Computed HC and LC variants against shikimate kinase from Desulfurobacteriaceae

Target sequence: MKDKIVLVGFMGSGKTTVGKLLSKVLKIPFVDLDEEIVKRTNMSIPCIFEKFGEERFREIERKTLVEFLLKPKNLVISTGGGAPTYKNNMELINKNSVSVYLKTDFEKLWERISKDSNRPLVRLGKEKVRDLLKRRLSHYEKAKIIIRTDELTPEEVVKKILPEVS
Starting antibody Fv, heavy chain (HC) and light chain (LC), each numbered sequentially: VH: QVQLQESGPGLVKPSETLSLTCTVSGGFSEYYYWSWIRQPPGKGLEWIGYISDSGVADYNPSLRSRVTISVDTSKNQFSLKLSSVTAADTAVYYCARLLIYEGGYLPAFDIWGQGTMVTVSS VL: DIQMTQSPSSLSASVGDRVTITCQASQDIKKYLNWYQQKPGKAPKLLIYDATNLKTGVPSRFSGSGSGTDFTFTISSLQPEDIATYYCQQGDSEDLTFGLGTKVDIK

Predicted structure:
Amino acid sequence: MKDKIVLVGFMGSGKTTVGKLLSKVLKIPFVDLDEEIVKRTNMSIPCIFEKFGEERFREIERKTLVEFLLKPKNLVISTGGGAPTYKNNMELINKNSVSVYLKTDFEKLWERISKDSNRPLVRLGKEKVRDLLKRRLSHYEKAKIIIRTDELTPEEVVKKILPEVS
Amino acid sequence: QVQLQESGPGLVKPSETLSLTCTVSGGFSEYYYWSWIRQPPGKGLEWIGYISDSGVADYNPSLRSRVTISVDTSKNQFSLKLSSVTAADTAVYYCARLLIYEGGYLPAFDIWGQGTMVTVSS
Amino acid sequence: DIQMTQSPSSLSASVGDRVTITCQASQDIKKYLNWYQQKPGKAPKLLIYDATNLKTGVPSRFSGSGSGTDFTFTISSLQPEDIATYYCQQGDSEDLTFGLGTKVDIK
């Protein structure tokens, strides 16, 4: 079994739900990378963006990602939606883990996230969210495993992942 | 450091097309929309529209029928065309960066150009 | 679209005075209101985002409060360099809307 399983995907793809289930089944810890960044910095991610800007956030995100990838411990890691796009992050993930892209059709993603008025991009409309997914898609598709989730429960998604990591 | 600079003619005849360019130093990102905002003399600010570096645009409904915003990433530029101008279109025109962060605050115009005065007159 | 009503349209105050400006939205915009300063002959500058958060580098005499429909911008001790027009702007919809501005002068 590989040391690390890394879940990548767009907002609303179910990374946290699948990650927690996988963690339970495999009896290894689950790590949400965004939560670790908040803990490490004692700052919300929006505050990091305002104070340091996007490039500094991406550097902090990358440093945190590398730290968890290199820990001598089995982990399930969920990344933020933008982490795979920065520098060679996706190559580092693939070198040090079994990467899994939770691929969900845009219409289903939009259905899930459009109810969350606290996401600024959602407030600006569907086409801006579609554009963001389009820009990121090629990075997500570099994952070792691609699971189409549209017709699957989280439990069924975990069942598809298990043979590839056991 | 990101800097924005407007350029274009300061005088435009009625019924013609106002055309401006904004040059961007510091690059494009998925978190920025590139915006035009205008201010008639002695008046307040009016948002015109914005565009992403991939070409996704949105416009103020009151100007939508006359406005086109475009982007040329190879030149680090975005532009404004406002057709069929009248004296009411006389204003200082600003380009500005609209920061949109998927999990946080915004939208806000965090960086502005210096502005360029455009007069519509015979 | 969301209309922003800003009060007063102008004011004069002495150096050291507390200055308060209000902005009212035509509908609930939660906390998604920004404040800008425009000094004479200059471009606007973002001071406060999401109602209460000071942008990095903005002096602490500036503050913002409010949520929903009613928002307040305060200068705790007016300085000569604070002569400007101040604008609110809502960020809760696709159609970004500014208030009409408040001109602040020194007596």

Structures and outcomes alike are computed, not measured: every statement about binding is a prediction that rests on how a modelled interface scores.

1. Swapped into the parent sequence, the HC D58W, HC Y101M and HC G103A changes are together predicted to impair binding to the target. In the parent, HC Asp58 in CDR-H2 forms a salt bridge with target Lys128, HC Tyr101 in CDR-H3 packs on target Ile45 and Phe49, and HC Gly103 only grazes target Pro46 and Pro120. The variant has no reliable modelled pose, so its new contacts are unknown. Tryptophan cannot replace the charge of Asp58, which may contribute, but the three effects cannot be separated. The parent sequence stays in place.

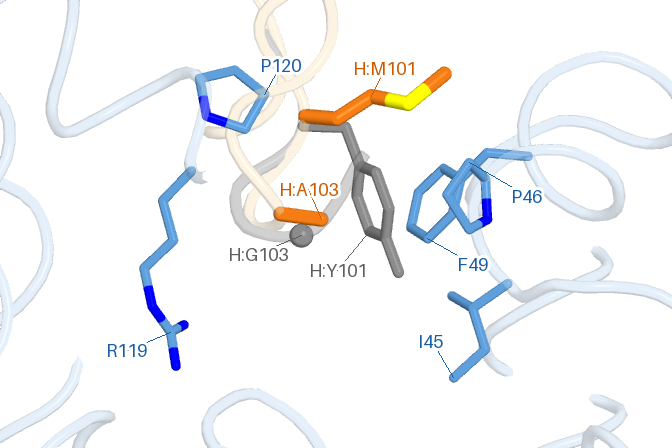
HC Y101M and HC G103A, laid onto the earlier design's pose, with the old side chains gray, the new ones orange and target residues Ile45, Pro46, Phe49, Arg119 and Pro120 blue. In every panel, a dashed line is a polar contact in that particular model; the discussion ignores those that don't recur across predictions.

2. Evaluated: LC Y49E. This binder is predicted to bind more weakly than the parent sequence. LC Tyr49, a framework residue beside CDR-L2, packs on target Glu50. The variant's pose is not dependable, so the fate of that contact is unresolved. A likely reason is charge: glutamate would place a second negative group near Glu50, where tyrosine offers a neutral ring. The change is not carried forward.

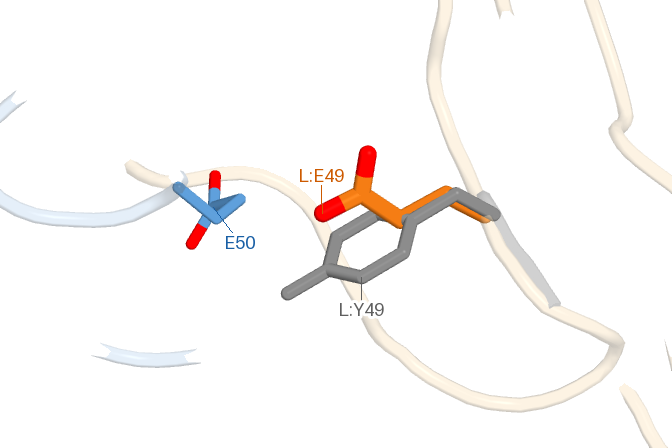
LC Y49E, laid onto the earlier design's pose, beside target Glu50.

3. Model output for HC Y33M: impaired predicted binding to the target. HC Tyr33 sits in CDR-H1 and packs on target Lys128, on the helix that also carries Leu121 and Leu124. No trustworthy pose is available for the methionine. The inference is that a flexible, non-aromatic side chain is a poor substitute for tyrosine's flat ring and polar hydroxyl next to a lysine. The parent sequence keeps Tyr33.

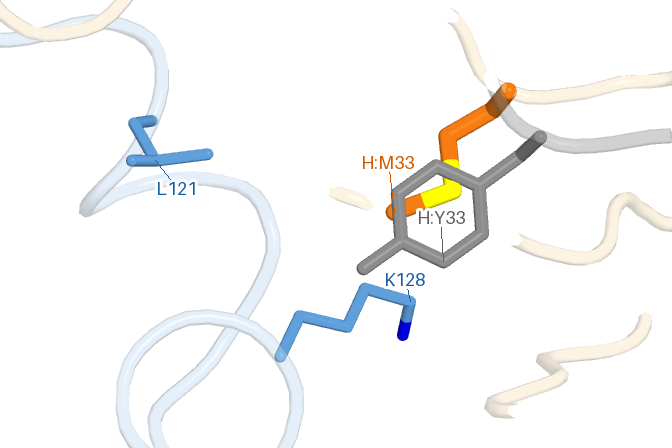
HC Y33M near target Leu121 and Lys128.

4. A change is made to the binder: HC L106G. The predicted outcome for binding is a large improvement. HC Leu106, in CDR-H3, makes only marginal contact with target Pro120. With glycine there, the backbone of residue 106 hydrogen-bonds to target Arg123. Removing the bulky leucine side chain probably lets the loop settle closer to the target, a gain that comes from the backbone rather than from any new side chain. The variant becomes the parent sequence.

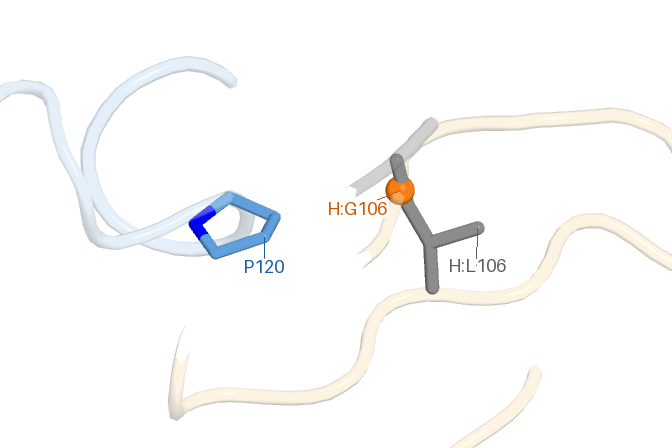
HC L106G near target Pro120.

5. Given HC S52D, HC G104N and HC Y105H, predicted binding of this binder to the target drops sharply. In the parent, HC Ser52 in CDR-H2 lies at the edge of target Asp131 and Arg135. In CDR-H3, HC Gly104 lightly touches target Pro46, Asn118 and Pro120, while HC Tyr105 packs on target Glu50. The model does not settle on a pose for the variant. Added bulk at position 104, where glycine sits close to three target residues, is one plausible cause, but the changes are not tested apart. None is kept.

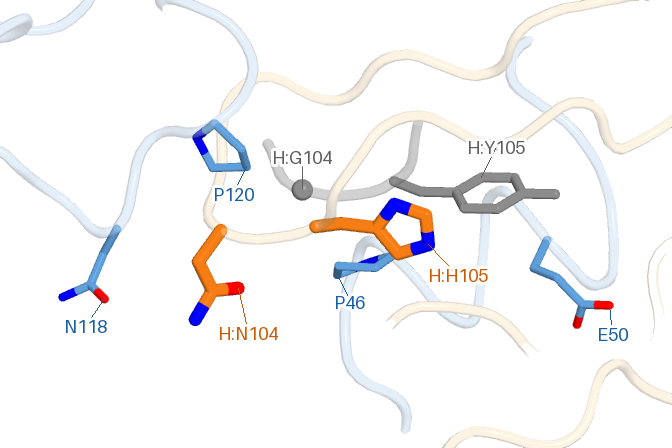
HC G104N and HC Y105H near target Pro46, Glu50, Asn118 and Pro120.

6. Swapped into the parent sequence, the HC Y101F change is predicted to boost binding to the target. HC Tyr101 packs on target Ile45, Pro46 and Phe49; HC Phe101 packs on Phe49 and Phe57 instead. Losing the hydroxyl plausibly suits this greasy, aromatic surroundings better. Nearby, HC Tyr32 gains packing and a hydrogen bond to target Glu54, and HC Tyr33 now packs on target Leu121, while HC Ile100 gives up its contact with target Pro120. The variant becomes the parent sequence.

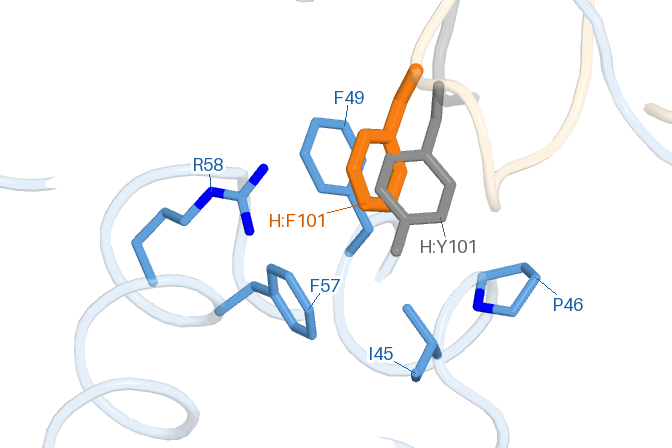
HC Y101F near target Ile45, Pro46, Phe49, Phe57 and Arg58.

7. Evaluated: HC P107L. This binder is predicted to bind more weakly than the parent sequence. HC Pro107, near the end of CDR-H3, packs on target Pro120 and Leu124, and leucine packs on the same two residues. The local contacts therefore do not explain the result. The losses lie elsewhere: HC Tyr32 no longer engages target Glu54, and HC Tyr33 leaves target Leu121, though HC Val56 gains packing on target Lys128. Leucine is less rigid than proline, which may loosen the loop. Pro107 stays.

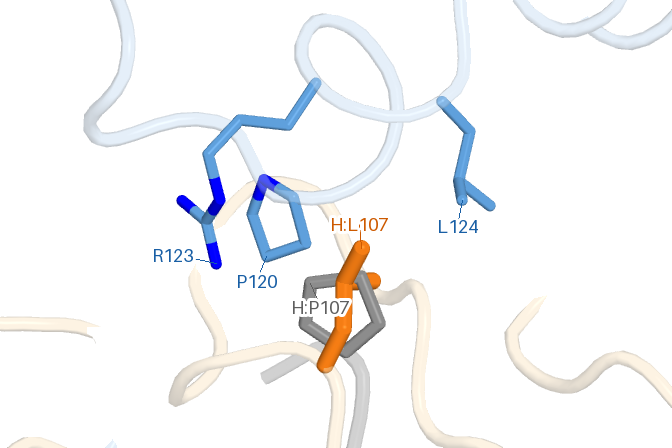
HC P107L near target Pro120, Arg123 and Leu124.

8. Model output for HC V56L: essentially unaltered predicted binding to the target. HC Val56, in CDR-H2, packs on target Asp131. The longer leucine keeps that contact and also reaches target Lys128. Both neighbours are charged, so a slightly larger greasy side chain may have little to gain from them. The parent sequence keeps valine.

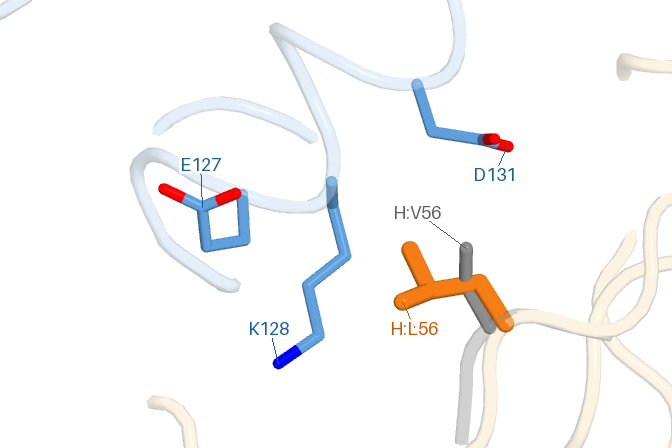
HC V56L near target Glu127, Lys128 and Asp131.

9. A change is made to the binder at three positions: HC S52A, HC D53L and LC T56D. The predicted outcome for binding is a large decline. HC Asp53 in CDR-H2 forms a salt bridge with target Arg135; HC Leu53 has no steady target contact. HC Ala52 touches only target Asp131, and lightly. LC Asp56 in CDR-L2 keeps its backbone hydrogen bond to target Glu50 but loses the side-chain one. HC Glu30 also loses its salt bridge with target Arg136. The missing negative charge at position 53 is a reasonable suspect, though its share is not isolated. The parent sequence is unchanged.

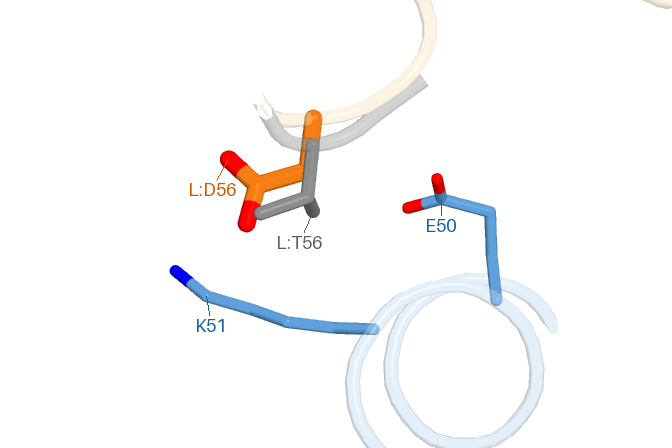
LC T56D near target Glu50 and Lys51.

10. Given HC E30L, predicted binding of this binder to the target drops sharply. HC Glu30, in CDR-H1, forms a salt bridge with target Arg136 and packs on target Leu132. The leucine variant lacks a dependable pose. Leucine could still suit Leu132, but it cannot pair with an arginine, so the lost charge is the likely cause. Because this change stands alone, the decline belongs to position 30. Glu30 is retained.

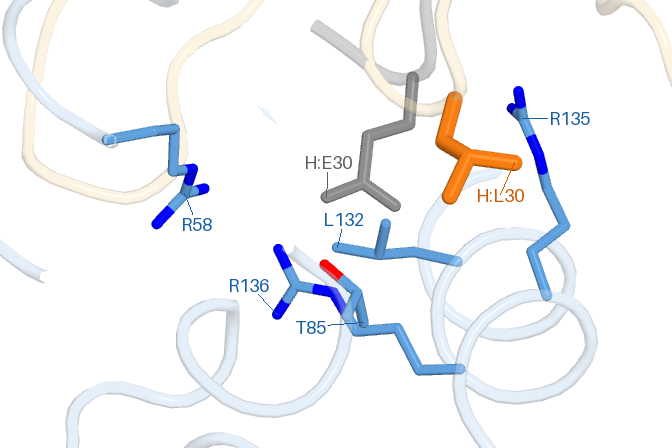
HC E30L near target Arg58, Thr85, Leu132, Arg135 and Arg136.

11. Swapped into the parent sequence, the HC S29A, HC F101Q and LC D92A changes are together predicted to impair binding to the target strongly. HC Gln101 still packs on target Phe49 but loses Phe57. HC Ala29 keeps a faint touch on target Glu54, and LC Ala92 in CDR-L3 is as marginal against target Arg123 as the aspartate was. HC Tyr33 also loses target Leu121 and Leu124. Polar glutamine in place of an aromatic ring among phenylalanines may account for part of the decline; the shares are unknown. None of the changes is kept.

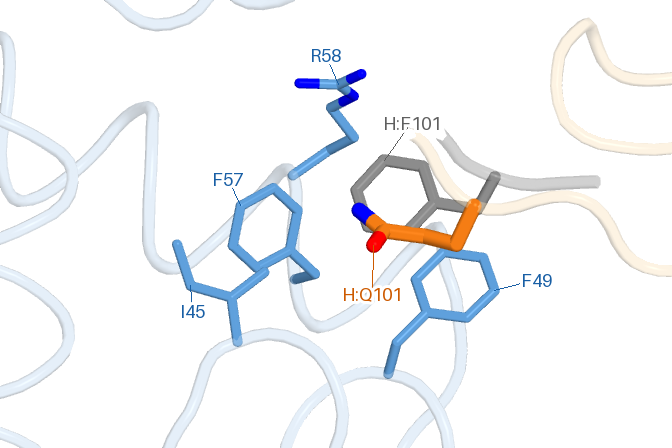
HC F101Q near target Ile45, Phe49, Phe57 and Arg58.

12. Evaluated: HC Y33W. This binder is predicted to bind much more weakly than the parent sequence. HC Tyr33 packs on target Leu121, Leu124 and Lys128; tryptophan keeps the last two and loses Leu121. Further away, HC Tyr32 loses its hydrogen bond to target Glu54, HC Glu30 comes close to that same like-charged residue, and LC Lys55 leaves target Glu50. Tryptophan is aromatic but larger, and its size may push neighbouring residues out of place. Tyr33 stays.

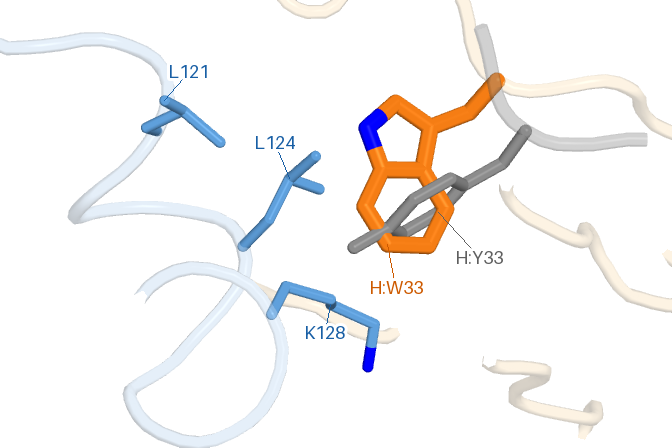
HC Y33W near target Leu121, Leu124 and Lys128.

13. Model output for HC Y31D, HC V56L and HC G103K: improved predicted binding to the target. HC Tyr31 in CDR-H1 packs on target Phe49, Glu54 and Arg58 and hydrogen-bonds to Arg58; HC Asp31 forms a salt bridge with Arg58, at the cost of lying near like-charged Glu54. HC Leu56 adds packing on target Lys128. HC Lys103 in CDR-H3 forms a salt bridge with target Asp34, where glycine made only slight contacts. The two new charge pairs are the likely source of the gain, since V56L alone left binding level, but Y31D and G103K are not separated. All three changes enter the parent sequence.

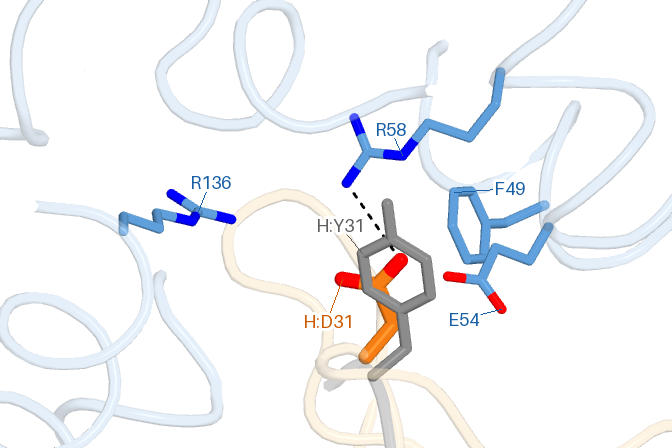
HC Y31D near target Phe49, Glu54, Arg58 and Arg136.

14. A change is made to the binder at three positions: HC E30K, HC F101L and HC G104R. The predicted outcome for binding is a large decline. In the parent, HC Glu30 forms salt bridges with target Arg58 and Arg136, HC Phe101 packs on target Ile45, Phe49 and Phe57, and HC Gly104 makes slight contacts. The variant's pose is too uncertain to read. Lysine at position 30 would set a positive charge against two arginines, a probable contributor, but the other changes may matter as well. The parent sequence stands.

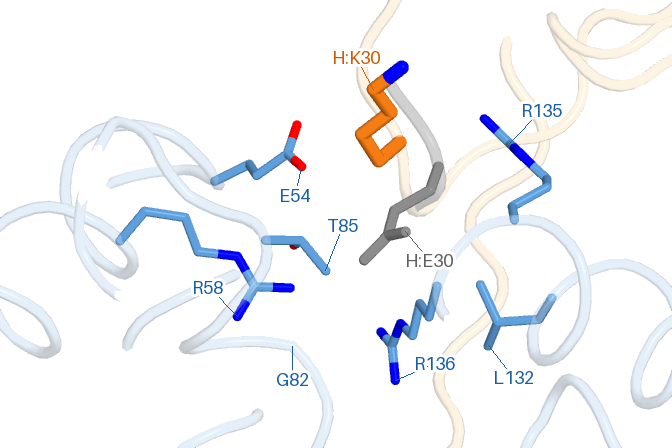
HC E30K, laid onto the earlier design's pose, near target Glu54, Arg58, Gly82, Thr85, Leu132, Arg135 and Arg136.

The best design overall is the variant from paragraph 13, which carries HC Y31D, V56L, Y101F, G103K and L106G and is predicted to bind far better than the starting antibody.

Final sequence: VH: QVQLQESGPGLVKPSETLSLTCTVSGGFSEDYYWSWIRQPPGKGLEWIGYISDSGLADYNPSLRSRVTISVDTSKNQFSLKLSSVTAADTAVYYCARLLIFEKGYGPAFDIWGQGTMVTVSS VL: DIQMTQSPSSLSASVGDRVTITCQASQDIKKYLNWYQQKPGKAPKLLIYDATNLKTGVPSRFSGSGSGTDFTFTISSLQPEDIATYYCQQGDSEDLTFGLGTKVDIK

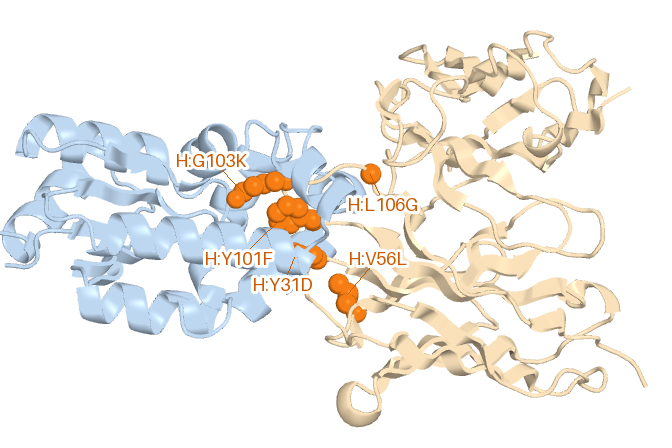
The whole final complex, with the target pale blue, the binder pale orange and the side chains that differ from the start shown as orange spheres.

What this target wants from a binder, as far as the predictions favor anything, is charge matched to its helices and a compact CDR-H3. Target Arg58, Arg135 and Arg136 call for acidic side chains. HC Glu30 has the clearest support, because leucine there is costly on its own; HC Asp53 and HC Asp31 fit the same pattern, but were tested only in combination. HC Asp58 opposite target Lys128, and HC Lys103 opposite target Asp34, carry the same caveat.

At HC 101, phenylalanine is favored over tyrosine against target Phe49 and Phe57; methionine, glutamine and leucine appear only in losing combinations. HC 33 favors tyrosine, as both methionine and the larger tryptophan weaken predicted binding. In CDR-H3, glycine at 106 is strongly favored over leucine and proline at 107 over leucine, while bulk at 104 is suspect but unisolated. HC 56 tolerates valine or leucine. On the light chain, Tyr49 is preferred to glutamate beside target Glu50. The predictions advise against removing acids that face the arginines, adding acids beside Glu50, and judging a change by its local contacts alone.